# Fitting a helical minibinder to the UPF0102 protein MKHDV_02037

A binder that covers a mixed surface must shield nonpolar side chains from water while leaving nearby polar groups with partners. The UPF0102 protein MKHDV_02037, from an unclassified Halodesulfovibrio, posed this problem at a site where methionines and aromatic rings lay among lysines and aspartates. An 84-residue minibinder addressed it mainly through its third helix.

Target sequence, possibly one domain of the protein: MVARHLETGTAGEDAATAHLVAQGYSIVVRNWRAKQLELDIVCTKGDYVIFAEVKTRSCSGMSPAINALSMPKMKKLCKAAQLYISQNNLWDTPCRFDLLAVTRTDTEYQVEHIQDAFELSQLMGGGNTAWQPW

Starting binder sequence: GKEEQEIAYRILKAMVKERLKELKKEGVELTEKVVAKVIKEQKDKLYELFVENGMDEDDANFLAFMAFRKLLAVVHKYFKRLAQ

Co-folded model of the target and the binder:
């Protein structure tokens, strides 16, 4: 019972990792833990550090992957990212949170990748091109 | 939710603008590193302001962090564009 739970989660994270590598991300660490805080995958692409969370779904396509992000989960991810950033001196590095929804089919895993799920890189309003950000 | 995040971002941006104006008057060059440091310092003040006004610490942390990371990303893009 417990072993099957862990096996399914591990296989889903492996599929998510393979997807990220195929898309040009560099994997820094998986299953990072500190105190009671966890990050599934920390990776980089370009100038960004990306905190990628993996959600394995047993039923394909029943709901959009973005619905997996509750407010309590988002707050906990922010706390984990803050500690990671502090420990690695990345306070001035732009960051992003990604969600990887992994659906198990009969023969493979399918990955839906939602980039910037916390919408940190989007410009506020259309007028920002006319002036400095400060 | 999203409304509170937008408000926190606008407050942080205003605080940073005022601090950078002061630094410019003092003759400090506003490099990306200087601006990023100011953003972080003002984010810490925003967090404390939220808590001092009775906001739950987890909520204050979330709003200040989100505002901080969003403004930092925007500023990084701005300086990267200037370097082209």
């Amino acid at each position: 019972m417990v072993a099957r739970h862990l096996e399914t989660g591990t296989a889903g994270e492996d599929a998510a990792t393979a997807h990220l590598v195929a898309q040009g991300y560099s994997i820094v660490v998986r299953n990072w833990r500190a105190k009671q805080l966890e990050l599934d995958i920390v990776c980089t692409k370009g100038d960004y550090v990306i905190f990628a969370e993996v959600k394995t779904r047993s039923c394909s396509g029943m709901s959009p992957a973005i619905n997996a992000l509750s407010m309590p989960k988002m707050k906990k991810l922010c706390k984990a990212a803050q500690l990671y950033i502090s420990q690695n001196n990345l306070w001035d590095t732009p960051c992003r949170f990604d969600l990887l929804a992994v659906t198990r089919t009969d023969t493979e895993y399918q990955v839906e990748h939602i980039q910037d799920a916390f919408e940190l890189s989007q410009l506020m309003g259309g007028g920002n091109t006319a002036w400095q950000p400060w | 939710g999203k409304e509170e995040q937008e408000i926190a971002y606008r407050i942080l941006k205003a605080m940073v603008k005022e601090r950078l104006k002061e630094l410019k008057k003092e003759g400090v060059e506003l490099t990306e590193k200087v601006v990023a440091k100011v953003i972080k310092e003002q984010k810490d003040k925003l967090y404390e302001l939220f808590v001092e006004n009775g906001m739950d610490e987890d909520d204050a942390n979330f709003l200040a962090f989100m505002a901080f990371r969003k403004l930092l990303a925007v500023v990084h893009k701005y300086f990267k564009r200037l370097a082209q």

All structures and binding effects here were computed, and experiments might show otherwise. Each step made one substitution in the binder and was compared with the running best.

## Step 1: F65L

Binder Phe65, in helix 3, lay against target Cys78, Gln82, Ile85 and Phe97. With leucine in its place, the modelled interface deteriorated sharply, and the starting design remained the running best.

The variant could not be placed on the target with confidence. Leucine is nonpolar too, but its smaller, branched side chain probably could not fill the space occupied by a flat ring.

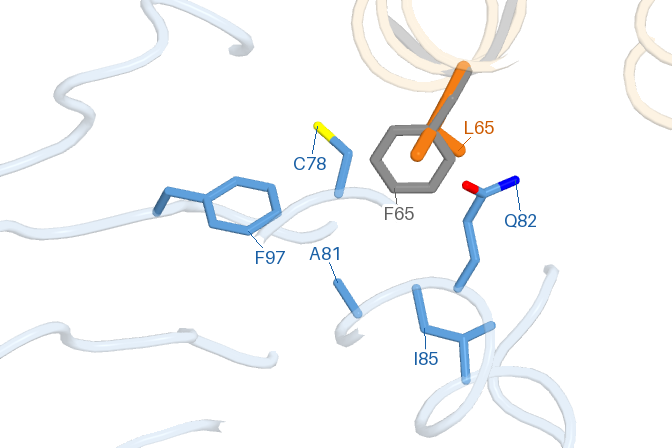
F65L laid onto the earlier pose near target Cys78, Ile85 and Phe97, with the old side chain gray, the new one orange and target residues blue. Throughout, dashed lines are the polar contacts of just the one model drawn; only those that persist from model to model count as bonds in the text.

## Step 2: F62M

One turn earlier, binder Phe62 rested on target Met71, Met74, Lys75 and Cys78. Methionine here was computed to be favorable, and F62M was carried forward.

Met62 kept the same partners, and its flexible chain may have fitted them more comfortably than a rigid ring. Elsewhere, binder Ala36, Lys43 and Phe65 gained contacts with target Asp92, Gln82 and Ala81, respectively. Binder Lys2 lost its salt bridge to target Glu119, and binder Arg69 its hydrogen bonds to the target backbone at Trp91 and Thr93.

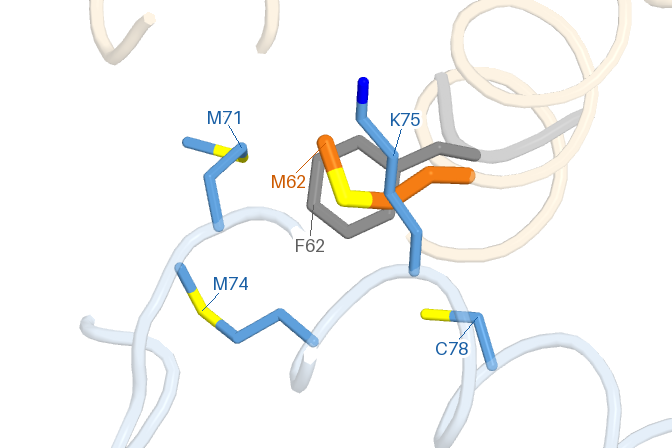
F62M beside target Met71, Met74, Lys75 and Cys78.

## Step 3: R69L

Binder Arg69, in helix 3, now touched target Cys95 and Phe97, hydrogen-bonded to the Cys95 backbone and formed a salt bridge with target Asp116. Replacing it with leucine gave a better predicted binder, which became the running best.

Leu69 retained the packing against Cys95 and Phe97 without either polar interaction. Partly burying a charge costs hydration energy, and arginine's bonds may not have repaid that cost on this nonpolar patch.

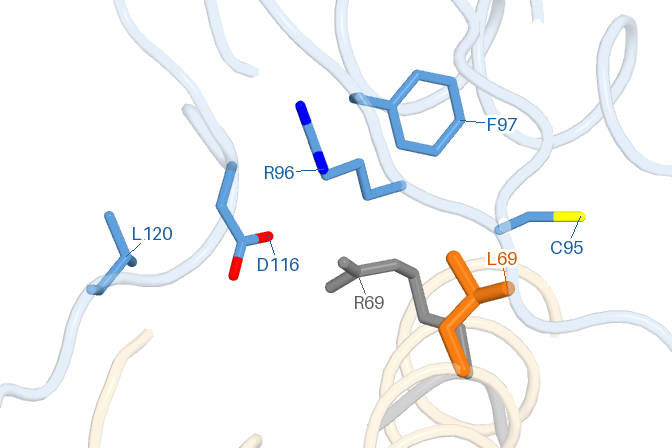
R69L near target Cys95, Phe97 and Asp116.

## Step 4: Y9H

Binder Tyr9, in helix 1, had no persistent contact with the target. Histidine left computed binding essentially unchanged and was not adopted.

His9 found no steady partner either, which probably explained the indifference. Contacts elsewhere varied, including a loss of packing between binder Phe65 and target Trp91.

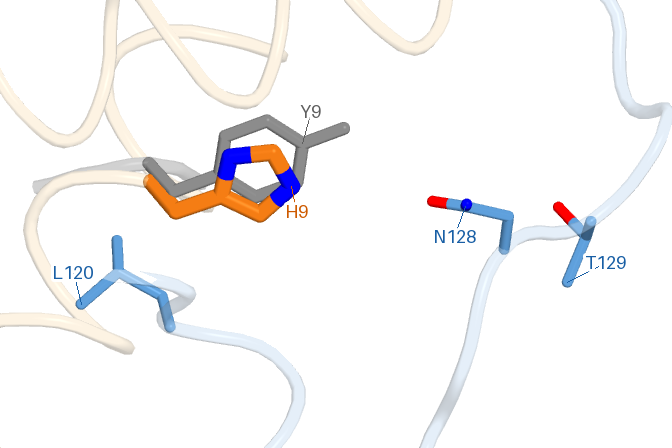
Y9H with target Leu120, Asn128 and Thr129.

## Step 5: F65Y

In the running best, binder Phe65 was surrounded by target Cys78, Ala81, Gln82, Ile85, Trp91 and Phe97. Tyrosine, which adds a hydroxyl to the ring, was predicted to destabilize the complex severely and was discarded.

No reliable binding arrangement emerged. An aromatic ring alone was apparently insufficient: the hydroxyl may have crowded the pocket or been buried without a hydrogen-bond partner.

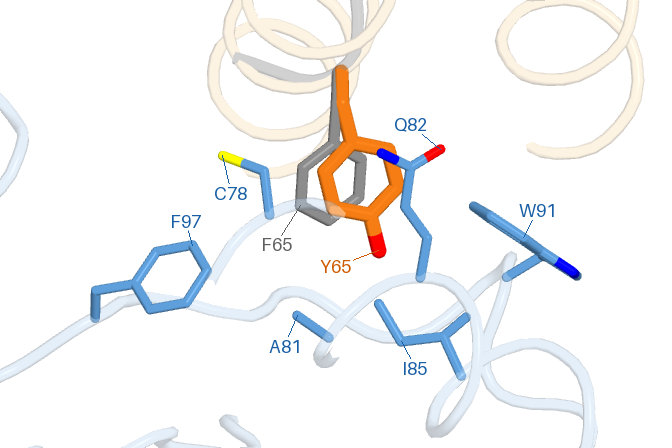
F65Y laid onto the earlier pose among target Cys78, Ala81, Gln82, Ile85, Trp91 and Phe97.

## Step 6: A36Y

Binder Ala36, in helix 2, touched Asp92 in a target loop. The much larger tyrosine was computed to be about neutral, so alanine stayed.

Tyr36 also lay against Asp92, while binder Lys33 lost its salt bridge to that residue. The position seemed to have room for a ring without rewarding it.

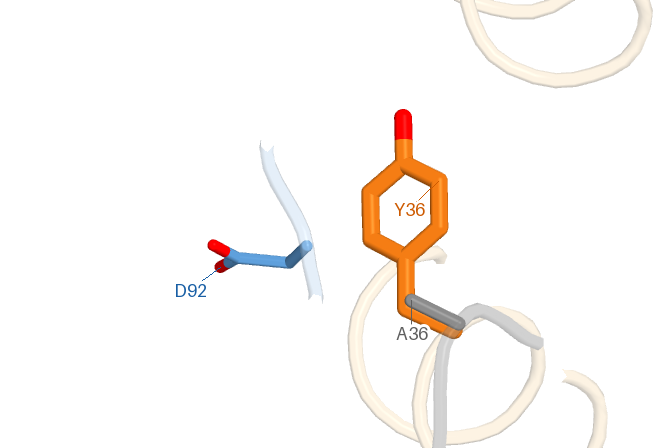
A36Y beside target Asp92, with the old binder laid onto the new pose.

## Step 7: K2H

Binder Lys2, at the start of helix 1, no longer had a steady target partner. The histidine variant was neither a better nor a poorer predicted binder and was set aside.

His2 was similarly unengaged, so removing the positive charge presumably sacrificed little.

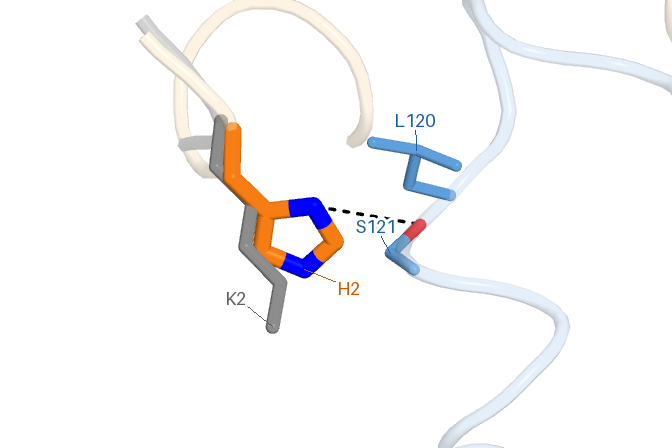
K2H with target Leu120 and Ser121.

## Step 8: D58G

Binder Asp58, in helix 3, formed a salt bridge with target Lys79. On its replacement by glycine, computed binding held roughly level, and the running best stood.

Gly58 lost the bridge and only grazed target Lys75. Salt bridges exposed to water often contribute little, which may have been the case here.

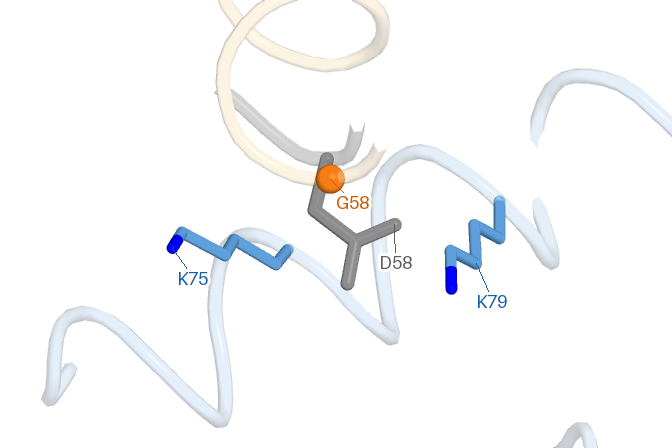
D58G near target Lys75 and Lys79.

## Step 9: A73T

Binder Ala73, in helix 3, made only glancing contact with target Tyr48 and Pro94. Threonine left the modelled interface about as good as before and was not retained.

Thr73 packed more definitely against Tyr48. Any benefit may have been offset by the lower helix propensity of a β-branched residue.

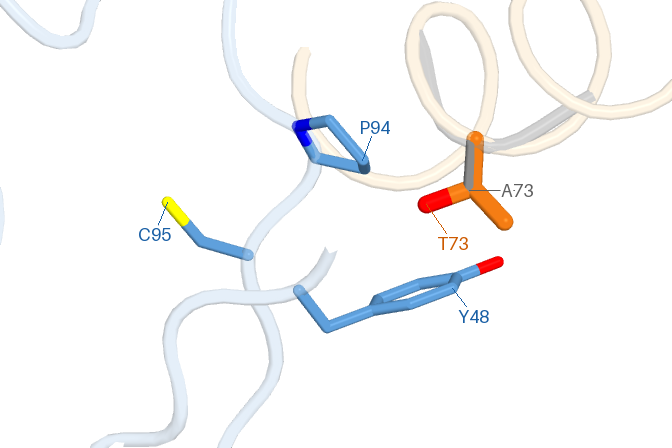
A73T near target Tyr48, Pro94 and Cys95, with the old binder laid onto the new pose.

## Step 10: K43Y

From helix 2, binder Lys43 hydrogen-bonded to target Gln82 and leaned against target Trp91. Tyrosine was predicted to leave the stability of the complex much the same, and lysine was kept.

Tyr43 reproduced both interactions. Each side chain has a nonpolar body and a polar tip, which probably let them do the same job.

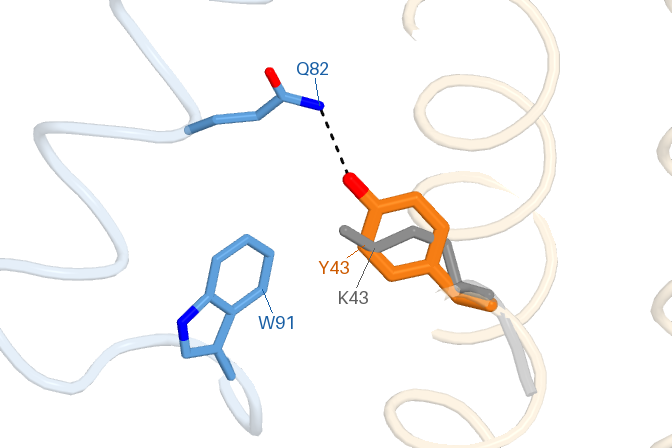
K43Y beside target Gln82 and Trp91.

## Step 11: Y78F

Binder Tyr78, late in helix 3, lay along the target's C-terminal Trp131, Gln132, Pro133 and Trp134 and hydrogen-bonded to Gln132. Removing its hydroxyl made no clear difference to computed binding, and the substitution was dropped.

The pose nevertheless shifted. Phe78 had no steady target contact, and binder Lys17 and Leu20 parted from Trp134. The target's tail may therefore have contributed less than its extensive contacts suggested.

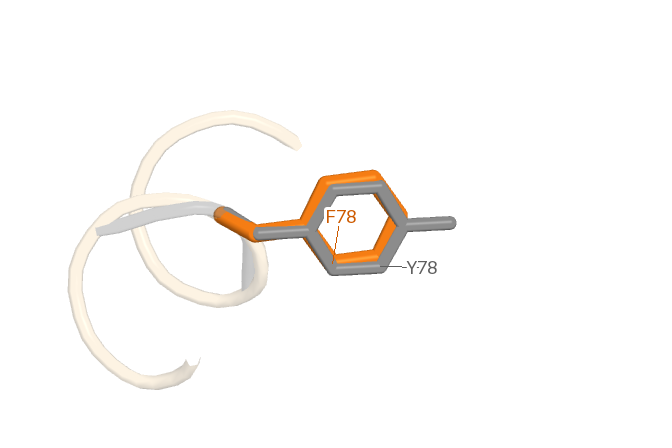
Y78F with the old binder laid onto the new pose and no target residue close enough to draw.

## Step 12: N61E

Binder Asn61, in helix 3, hydrogen-bonded to target Gln82. Glutamate produced a comparable predicted binder and did not displace the running best.

Glu61 preserved that bond and added a salt bridge to target Lys79. As in step 8, pairing with this lysine seemed to be worth little.

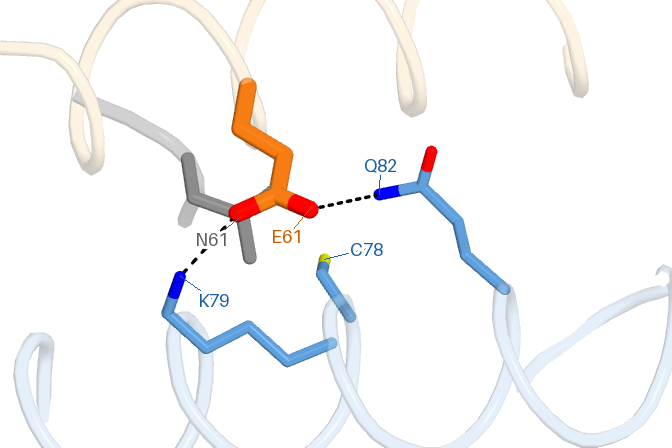
N61E near target Cys78, Lys79 and Gln82.

## Step 13: K13L

Binder Lys13, in helix 1, just brushed target Pro133. With leucine there, the modelled interface neither improved nor deteriorated appreciably, so lysine remained.

Leu13 made the same faint contact, probably burying too little surface for its hydrophobicity to matter.

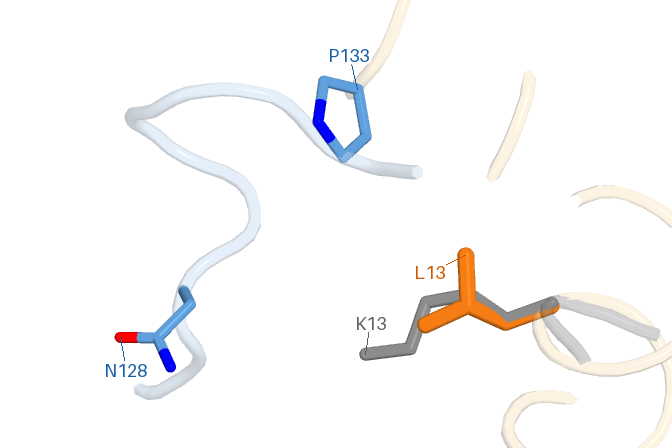
K13L near target Asn128 and Pro133.

## Step 14: K70Y

Binder Lys70, in helix 3, scarcely reached target Met124. Computed binding stayed about the same with tyrosine, which was not carried forward.

Tyr70 settled against target Leu120, Ser121 and Met124, and other contacts formed nearby, while binder Phe65 lost touch with target Trp91. The contacts alone did not explain why the added packing brought no gain.

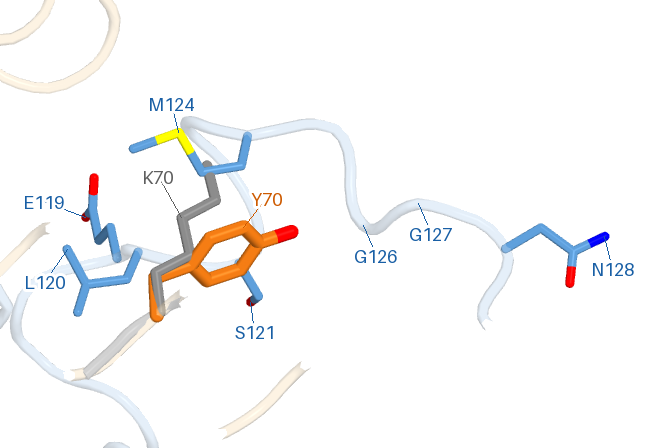
K70Y near target Leu120, Ser121 and Met124.

## Step 15: R81H

Near the end of helix 3, binder Arg81 was in marginal contact with target Thr129. Histidine was computed to be neither favorable nor unfavorable, leaving the running best in place.

His81 had no lasting partner, consistent with a position at the fringe of the interface.

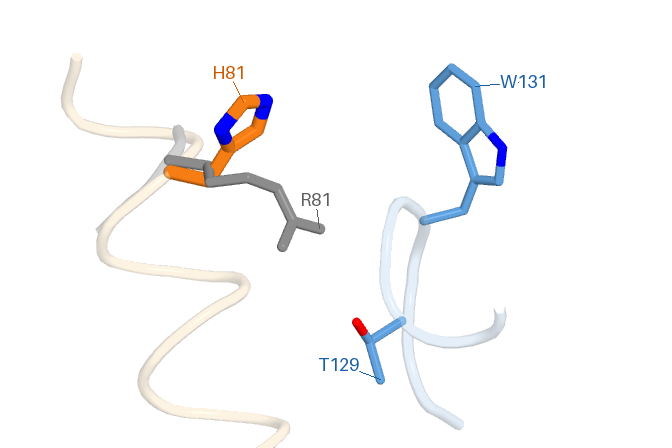
R81H with target Thr129 and Trp131.

## Step 16: F65N

Binder Phe65 still occupied the pocket running from target Cys78 and Ile85 to Trp91 and Phe97. With asparagine there, computed binding went down steeply, and phenylalanine was retained.

The model gave no dependable pose. A short, polar amide probably matched neither the volume nor the character of the pocket. Together with the leucine and tyrosine results, this suggested a need for both a close fit and a nonpolar side chain.

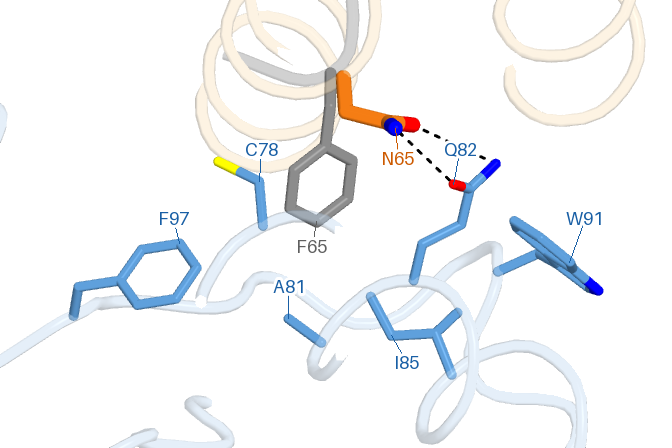
F65N among target Cys78, Ala81, Gln82, Ile85, Trp91 and Phe97.

## Step 17: L20A

Binder Leu20, in helix 1, pressed against target Trp134. Shortening it to alanine had little predicted effect on the complex, and the substitution was not taken up.

Ala20 only skimmed the tryptophan. Binder Val35, Val75 and Phe79 also contacted that ring and may have made the leucine dispensable.

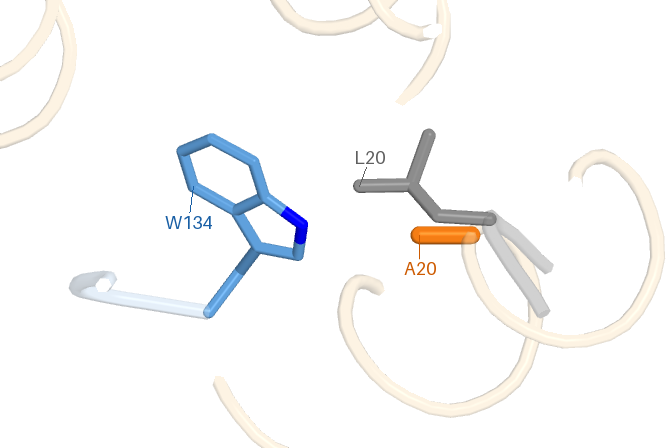
L20A beside target Trp134.

## Step 18: H76Y

Binder His76, in helix 3, hydrogen-bonded to target Asp47 and lay against both it and target Pro94. The tyrosine variant was an equivalent predicted binder, so histidine stayed.

Tyr76 kept these interactions and also reached target Tyr48, while binder Leu72 lost contact with Pro94. Either polar ring appeared adequate.

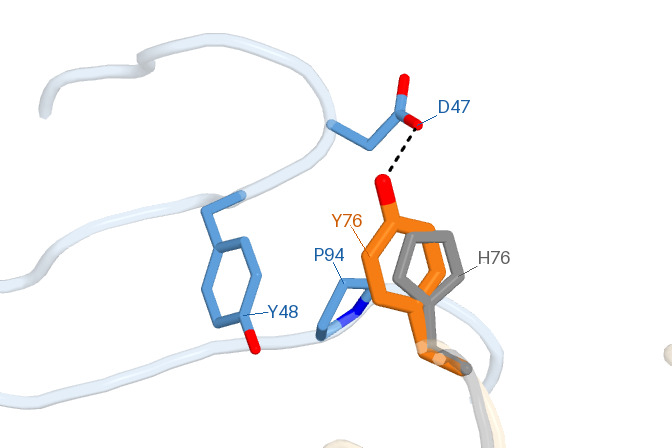
H76Y near target Asp47, Tyr48 and Pro94.

## What the predictions favored

The best design overall came from step 3 and carried F62M/R69L. It was a far better predicted binder than the starting design, with a confidently modelled interface.

Final binder sequence: GKEEQEIAYRILKAMVKERLKELKKEGVELTEKVVAKVIKEQKDKLYELFVENGMDEDDANMLAFMAFLKLLAVVHKYFKRLAQ

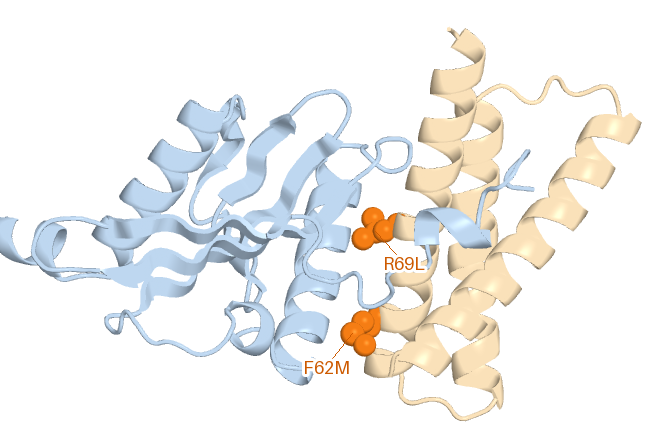
The final complex, with the target pale blue, the binder pale orange and the side chains that differ from the start as orange spheres.

The predictions favored a nonpolar stripe along binder helix 3. Position 65 called for phenylalanine in the pocket around target Cys78, Ile85 and Phe97. Position 62 did better with flexible methionine than with phenylalanine against target Met71 and Met74, and position 69 preferred leucine to arginine against target Cys95 and Phe97.

The surrounding positions were more permissive. Binder positions 43, 61 and 76 accepted alternative side chains that kept their hydrogen bonds to target Gln82 or Asp47. Neither an extra salt bridge to target Lys79 nor added bulk at binder positions 36, 70 and 73 raised computed binding, and weakening contacts with the target's tail cost little. The changes to avoid, in these models, lay within the stripe: a charged arginine at position 69 and, above all, a smaller or more polar replacement for Phe65.